A phenylalanine sits amid valines and charged side chains on a helical face of ATP synthase subunit delta from Bacillales, the target of this 76-residue minibinder. All structures and binding effects described here are computed predictions rather than measurements.

Target: MSSGVAKRYARALFEVAKERGLIEQIESELKDIVAAVESNQELGKILTHNQISIESKEQLLKDLFGAHVAAETLNFLSVLIDNGREHELGEIATAYVAMANEARGVADAVVTTAKPLGEEEVNELAAQFGKKVNKTLRVQTVVDPAILGGVVVRIGDRLYDGSIKRKLEQFAHQ

Starting binder: HHYTPEELKNLKLELKFNPDIQALKDAMKHESPEVVKQMYLKILEEIIAEVEDSELRAKLQKKLFKAYVEYLIENQ

In silico complex, binder last:
Amino acid sequence: MSSGVAKRYARALFEVAKERGLIEQIESELKDIVAAVESNQELGKILTHNQISIESKEQLLKDLFGAHVAAETLNFLSVLIDNGREHELGEIATAYVAMANEARGVADAVVTTAKPLGEEEVNELAAQFGKKVNKTLRVQTVVDPAILGGVVVRIGDRLYDGSIKRKLEQFAHQ
Amino acid sequence: HHYTPEELKNLKLELKFNPDIQALKDAMKHESPEVVKQMYLKILEEIIAEVEDSELRAKLQKKLFKAYVEYLIENQ
Repeated sequence: MSSGVAKRYARALFEVAKERGLIEQIESELKDIVAAVESNQELGKILTHNQISIESKEQLLKDLFGAHVAAETLNFLSVLIDNGREHELGEIATAYVAMANEARGVADAVVTTAKPLGEEEVNELAAQFGKKVNKTLRVQTVVDPAILGGVVVRIGDRLYDGSIKRKLEQFAHQ
Repeated sequence: HHYTPEELKNLKLELKFNPDIQALKDAMKHESPEVVKQMYLKILEEIIAEVEDSELRAKLQKKLFKAYVEYLIENQ
């Protein structure tokens, strides 16, 4: 999971976002910024370079993102640079997204089956497992014929493996 | 203790002419230090929003935001 430092920064940003009604907007903006930094090695190197001034790094971020993000998001990036925490951006974004999900009463779920599910079947599984975990599930489906049949549901770090493959493996070890 | 709109107006005027948190602490002596600091930051945000020069306003808003985030980080 993320470091304690990353969680503290994410918590602070989340509290500001909650106070200002910007939780989802800032979530989306953080994801976009992280994606841009991860897809461009030179940007990541510039942001973490100890010979480049804080002012230059902040101006670069303003030039790249300033027209596309809330002032809160841009100013938070400045806090990270000021405090030498720009390396933590990815972990901070991950922690922020987890906090946003918790506030919505939502959990991300990955449902794996051997053959594609219809929309009605996905909705039924989402409702069934949503009740088990007391959350609204946001479901992504994956088709993996290797499980042979049944269903595997991953919700966060929990795994509900009802696959035929697992049942056969359990019989093999008896 | 709930603060009336007139009490908040008077606190804002006092902070505008004397931006010392001690005056706010005295006026809100029955509140926790955390509530006093949050009120102080919100009143400063309102004062800065009234600055007509947009460049100066943005600069001050950035300074206040950084101070507030650092406060939140330190008090977890």

Each trial edits the parent sequence, the best binder so far.

Trial 1. Binder Lys66, in helix 3, forms salt bridges with target Glu58 and Asp82 and rests against Ser78 and Val79. What does p.Lys66Ser do?

Prediction: Predicted affinity falls. The variant's placement is uncertain, but short, uncharged serine presumably forfeits both salt bridges.

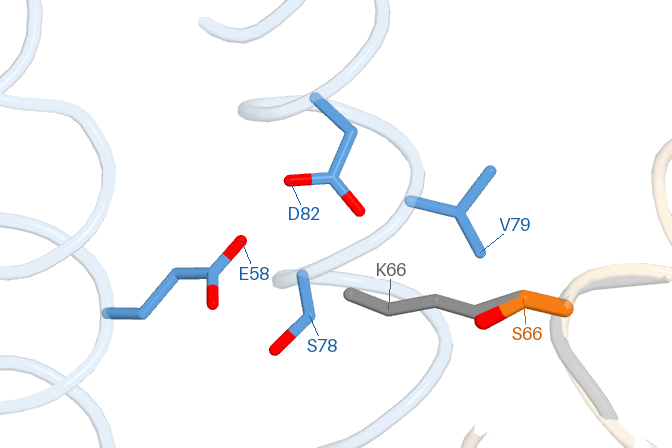
The p.Lys66Ser edit, old side chain gray and new orange, with target Glu58, Ser78, Val79 and Asp82 in blue. Each close-up shows one of several predicted models, with close polar atoms joined by dashes; the text follows the consensus of the predictions, so the two can differ.

Trial 2. In helix 3, binder Phe65 contacts target Glu72, Asn75 and Phe76, while binder Ile73 meets target Arg8 and Tyr9. How does p.Phe65Asn with p.Ile73Lys fare?

Prediction: There is a large predicted loss, and no reliable binding mode emerges. Both edits probably sacrifice hydrophobic packing, though their shares cannot be separated.

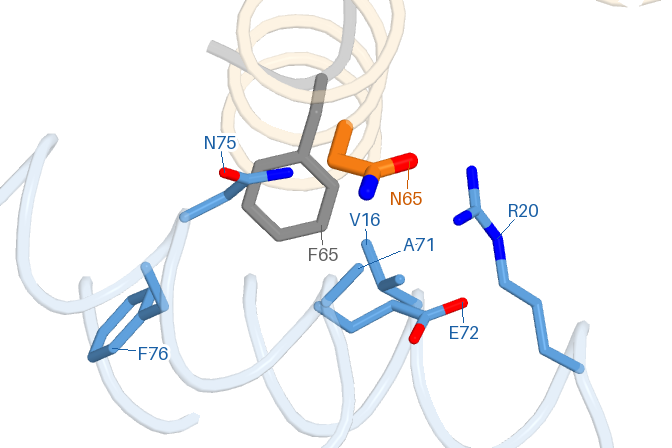
The p.Phe65Asn edit, overlaid on the parent's pose, near target Glu72, Asn75 and Phe76.

Trial 3. What if p.Phe65Asn instead accompanies p.His1Gln, at a binder terminus with no lasting target contact?

Prediction: Predicted affinity falls steeply, and the new contacts are unclear. Losing the aromatic ring beside target Phe76 is the likelier cause.

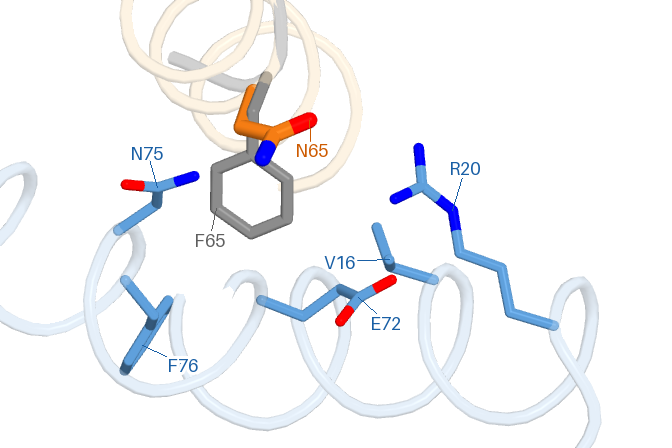
The p.Phe65Asn edit, superimposed on the parent's pose, beside target Asn75 and Phe76.

Trial 4. Binder Val69, in helix 3, lies against target Phe76, one turn from binder Ile73. What follows from enlarging both with p.Val69Leu and p.Ile73Phe?

Prediction: The variant is predicted to bind far more weakly. Its geometry is unresolved, but the extra bulk may crowd the interface.

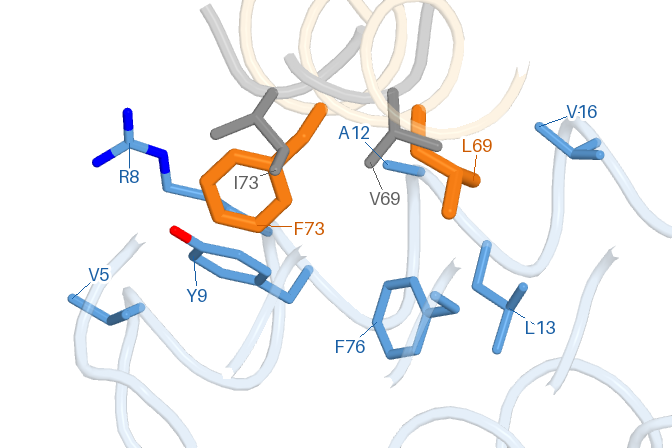
Edits p.Val69Leu and p.Ile73Phe, overlaid on the parent's pose, with target Tyr9, Ala12 and Phe76.

Trial 5. Near the binder's end, Leu72 covers target Ala12. Binder Gln76 hydrogen-bonds to the backbone of target Arg8 and touches Arg11. What comes of p.Leu72His with p.Gln76Lys?

Prediction: Predicted affinity is much lower, with no dependable placement. Histidine may suit the nonpolar alanine poorly, and the arginines may repel lysine.

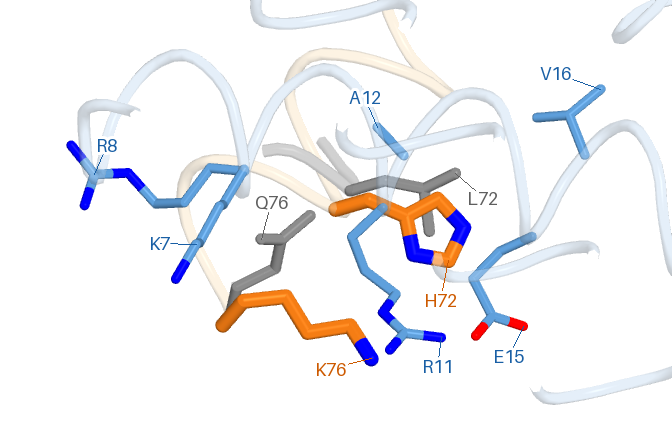
Edits p.Leu72His and p.Gln76Lys beside target Arg8, Arg11 and Ala12.

Trial 6. How do p.Val69Leu and p.Ile73Trp perform at the positions facing target Phe76 and Tyr9?

Prediction: The pair is predicted to be deleterious. Contacts cannot be assigned, and either larger side chain could fit poorly.

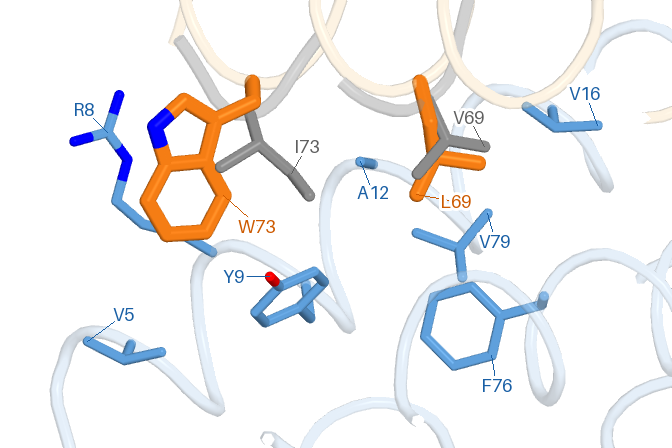
Edits p.Val69Leu and p.Ile73Trp with target Tyr9, Ala12, Phe76 and Val79.

Trial 7. Binder Glu70, in helix 3, grazes target Asn83, and binder Phe65 adjoins target Phe76. What happens with p.Phe65His and p.Glu70Thr?

Prediction: Predicted affinity is lower, and the pose is doubtful. Histidine keeps a ring but is probably too polar to replace phenylalanine; threonine's part is unknown.

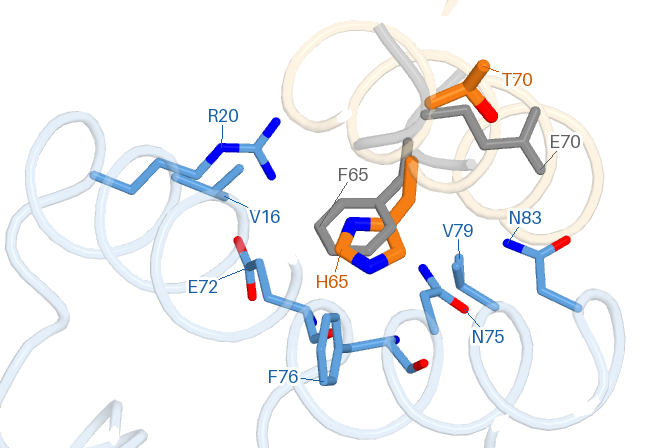
Edits p.Phe65His and p.Glu70Thr, overlaid on the parent's pose, with target Phe76, Val79 and Asn83.

Trial 8. Binder Gln61, in helix 3, makes no consistent target contact, whereas Ile73 meets target Arg8 and Tyr9. What do p.Gln61Lys and p.Ile73Lys do?

Prediction: A large predicted loss follows. No trustworthy structure shows why, but Lys73 plausibly trades nonpolar packing for a positive charge beside target Arg8.

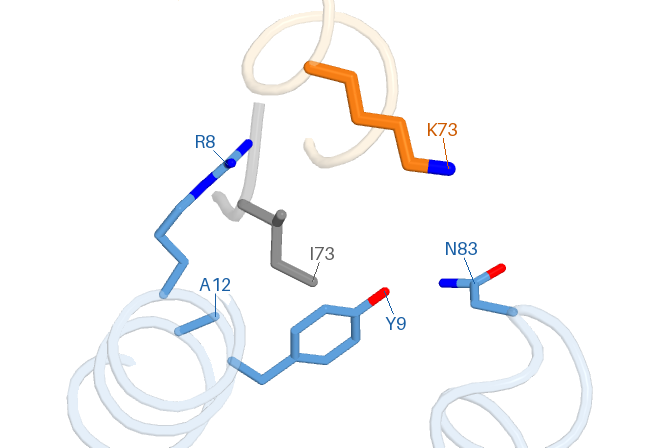
The p.Ile73Lys edit, superimposed on the parent's pose, near target Arg8, Tyr9 and Ala12.

Trial 9. Binder Ser54, early in helix 3, has no regular target partner. Binder Tyr68 contacts target Val16 and hydrogen-bonds to Glu19. How does p.Ser54Pro with p.Tyr68Leu fare?

Prediction: Predicted affinity rises sharply, and both edits enter the parent sequence. Leu68 keeps the Val16 contact but loses the hydrogen bond. Binder Lys37 gains a salt bridge to target Glu15 and touches target Glu19, which binder Glu34 also approaches despite their like charges. Pro54 makes no lasting contact but may stabilize the start of its helix; neither edit is tested alone.

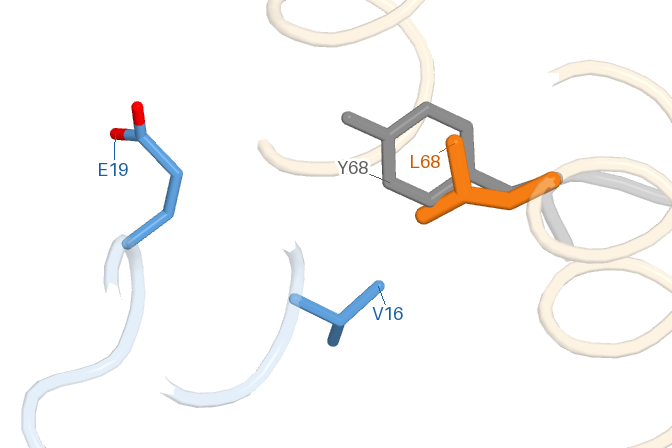
The p.Tyr68Leu edit with target Val16 and Glu19.

Trial 10. Binder Leu68 now rests on target Val16, and binder Ile73 still meets target Arg8 and Tyr9. What results from p.Leu68Ile with p.Ile73Trp?

Prediction: The variant is predicted to bind much more weakly and cannot be placed reliably. Tryptophan may be too large, and isoleucine's branching may also disturb packing.

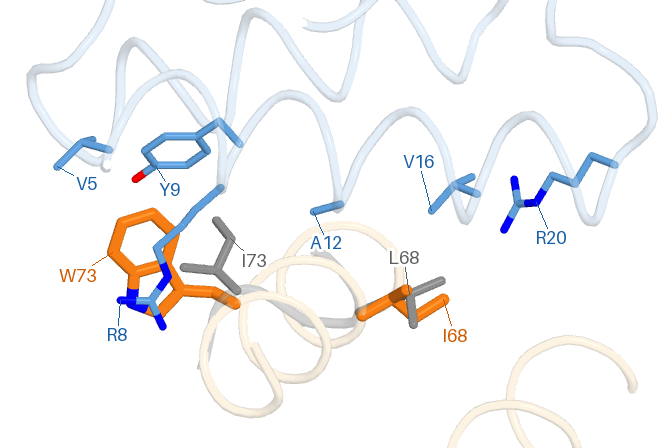
Edits p.Leu68Ile and p.Ile73Trp near target Arg8, Tyr9 and Val16.

Trial 11. Binder Ile48, in helix 2, only brushes target Arg20, as binder Glu70 does target Asn83. What about p.Ile48Leu with p.Glu70Met?

Prediction: This is a predicted gain, and both edits are kept. Leu48 remains marginal, while Met70 settles against Asn83. Binder Lys66 regains contacts with target Glu58 and Ser78, and binder Val69 reaches target Val79. Helix 3 may sit more snugly, through either edit.

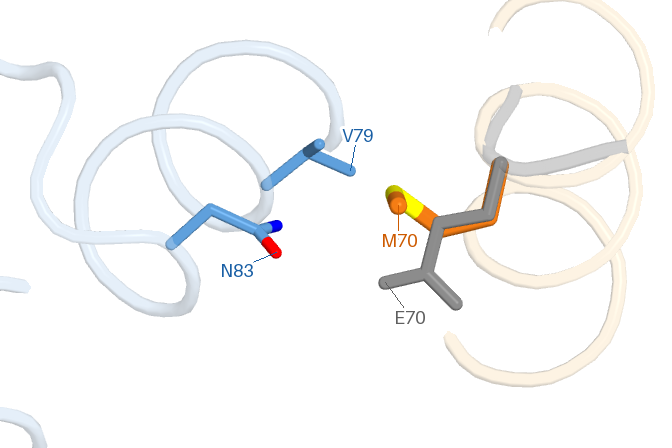
The p.Glu70Met edit beside target Val79 and Asn83.

Trial 12. Binder Ile73 now touches target Arg8, Tyr9 and Ala12, and binder Gln76 retains its hydrogen bond to Arg8. What do p.Ile73Pro and p.Gln76Ile do?

Prediction: They are predicted to be strongly deleterious, leaving the binding mode uncertain. Proline probably distorts the end of the helix, and isoleucine's side chain cannot hydrogen-bond.

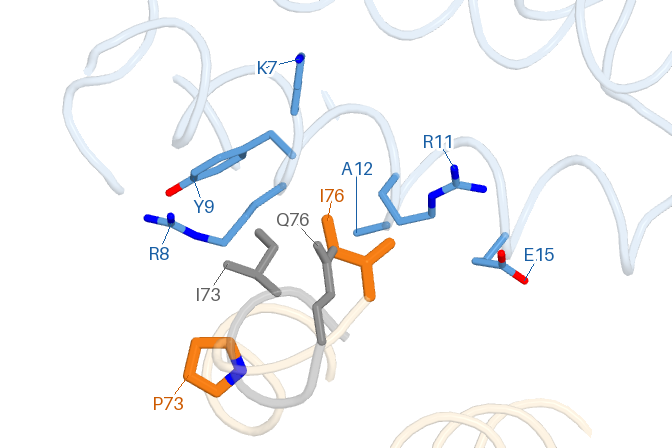
Edits p.Ile73Pro and p.Gln76Ile, overlaid on the parent's pose, with target Arg8, Tyr9 and Arg11.

Trial 13. In helix 2, binder Lys37 forms salt bridges with target Glu15 and Glu19, while binder Leu41 lies against target Glu19 and Arg20. How does p.Lys37Thr with p.Leu41Glu perform?

Prediction: Predicted affinity is about unchanged, so the parent sequence stays. Thr37 touches Glu19 without either salt bridge, while Glu41 pairs with Arg20 but sits near the like-charged Glu19. These and nearby contact changes may cancel.

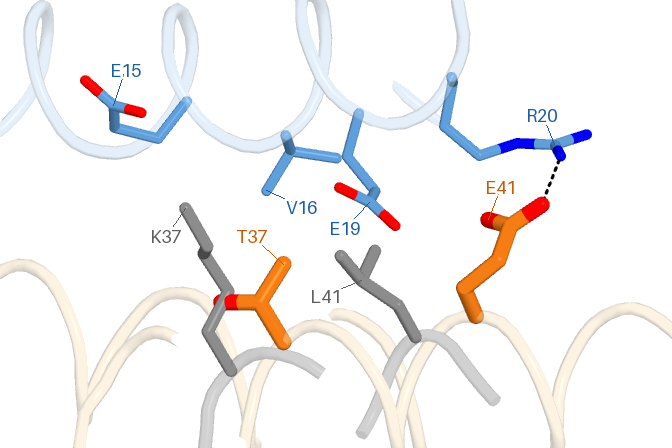
Edits p.Lys37Thr and p.Leu41Glu with target Glu15, Glu19 and Arg20.

Trial 14. Binder Leu72 and Ile73 both contact target Ala12. What follows from p.Leu72His with p.Ile73Val?

Prediction: Predicted affinity falls markedly. His72 touches target Ala12 and Glu15, Val73 retains only target Tyr9, and binder Lys37 loses its salt bridge to Glu15. Thinner hydrophobic cover over Ala12 is a plausible cause.

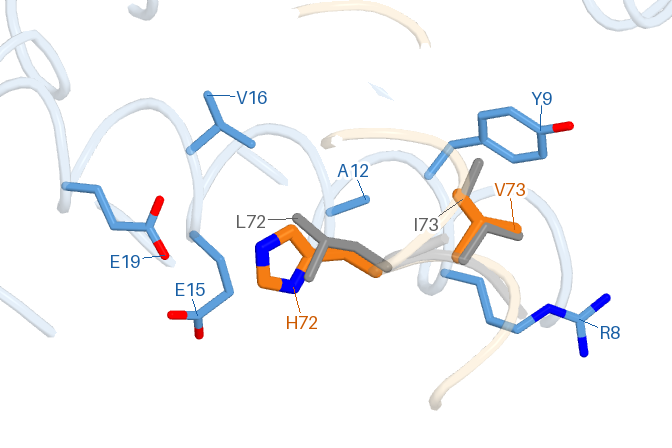
Edits p.Leu72His and p.Ile73Val near target Tyr9, Ala12 and Glu15.

Trial 15. Binder Leu68 contacts only target Val16. What does the reversal p.Leu68Tyr do by itself?

Prediction: The variant is predicted to bind far more tightly and becomes the parent sequence. Tyr68 keeps Val16 and restores packing and a hydrogen bond with target Glu19, which probably outweigh the salt bridges that binder Lys37 loses. Binder Glu34 no longer lies near Glu19, and binder Leu44 and Phe65 reach target Arg20 and Val79, respectively. This suggests that Pro54 drove trial 9, although the background has since changed.

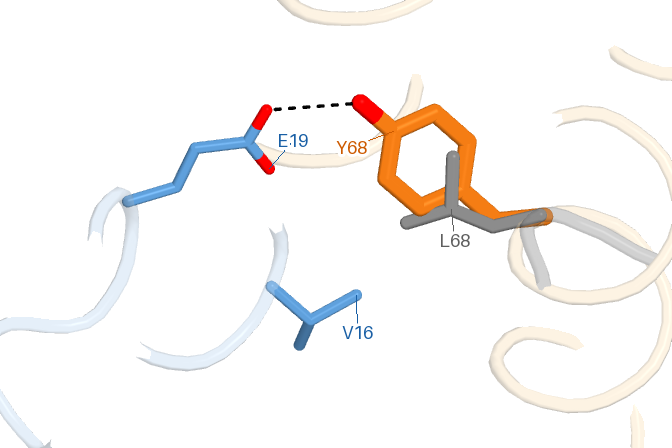
The p.Leu68Tyr edit with target Val16 and Glu19.

Trial 16. In helix 3, binder Lys62 forms a salt bridge with target Glu58 and touches Asn75, while binder Glu74 has no stable target partner. What comes of p.Lys62Gln with p.Glu74Tyr?

Prediction: The pair is predicted to be neutral and is not kept. Gln62 hydrogen-bonds to target Asn75 and Ser78, perhaps offsetting the lost salt bridge. Tyr74 finds no lasting contact.

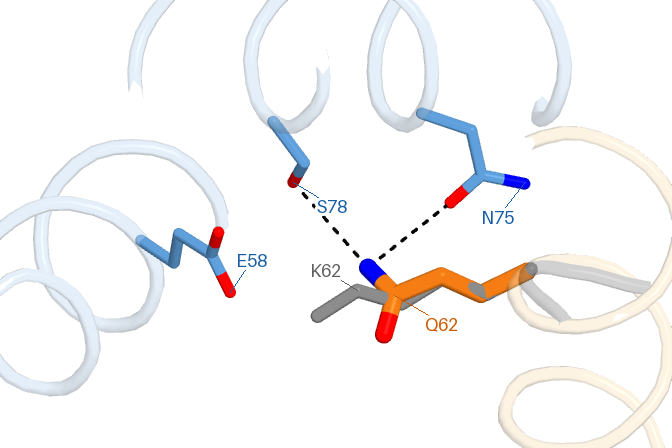
The p.Lys62Gln edit beside target Glu58, Asn75 and Ser78.

Trial 17. Binder Met70 leans on target Asn83. How does p.Met70Asp fare?

Prediction: Predicted affinity holds roughly level, and Met70 stays. Asp70 hydrogen-bonds to Asn83, possibly substituting for methionine's packing. Binder Lys66 gains packing against target Asp82 but loses Glu58 and Ser78.

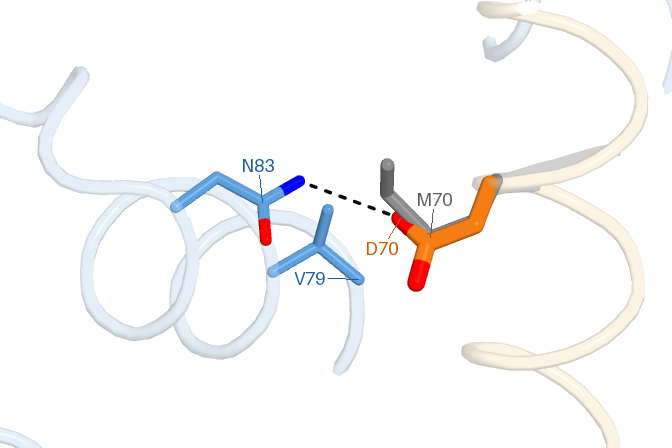
The p.Met70Asp edit with target Val79 and Asn83.

The best design carries p.Ile48Leu, p.Ser54Pro and p.Glu70Met. Its predicted affinity is far higher than the starting binder's, and its interface is modelled with confidence.

Final binder: HHYTPEELKNLKLELKFNPDIQALKDAMKHESPEVVKQMYLKILEEILAEVEDPELRAKLQKKLFKAYVMYLIENQ

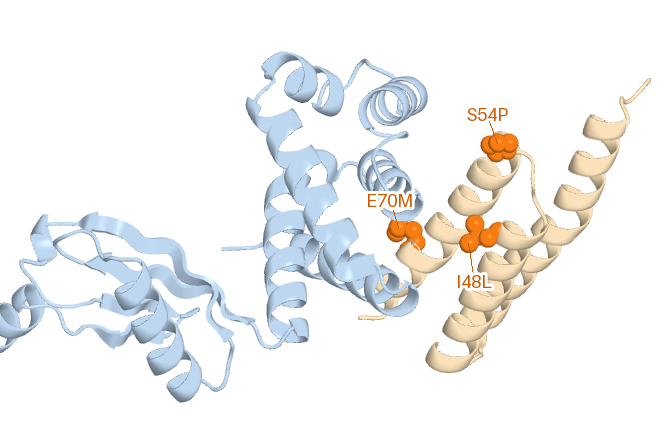
The final complex, target pale blue and binder pale orange, with side chains that differ from the start as orange spheres.

The predictions favor a hydrophobic stripe along binder helix 3: Phe65 and Val69 against target Phe76 and Val79, and Leu72 and Ile73 over the patch formed by target Tyr9 and Ala12. Beside it, they favor binder Lys66 for target Glu58 and Asp82, and binder Tyr68, which both covers target Val16 and hydrogen-bonds to Glu19. Binder Gln76 adds a hydrogen bond to the backbone of target Arg8, and binder Pro54 may help indirectly. Binder positions 62 and 70 appear to tolerate other hydrogen-bonding side chains.

The predictions disfavor serine at binder position 66 and leucine in place of Tyr68. On the less direct evidence of paired edits, they also disfavor polar replacements at 65 or 72, extra bulk at 69, replacing Gln76, and a charged, aromatic, smaller or helix-breaking residue at 73.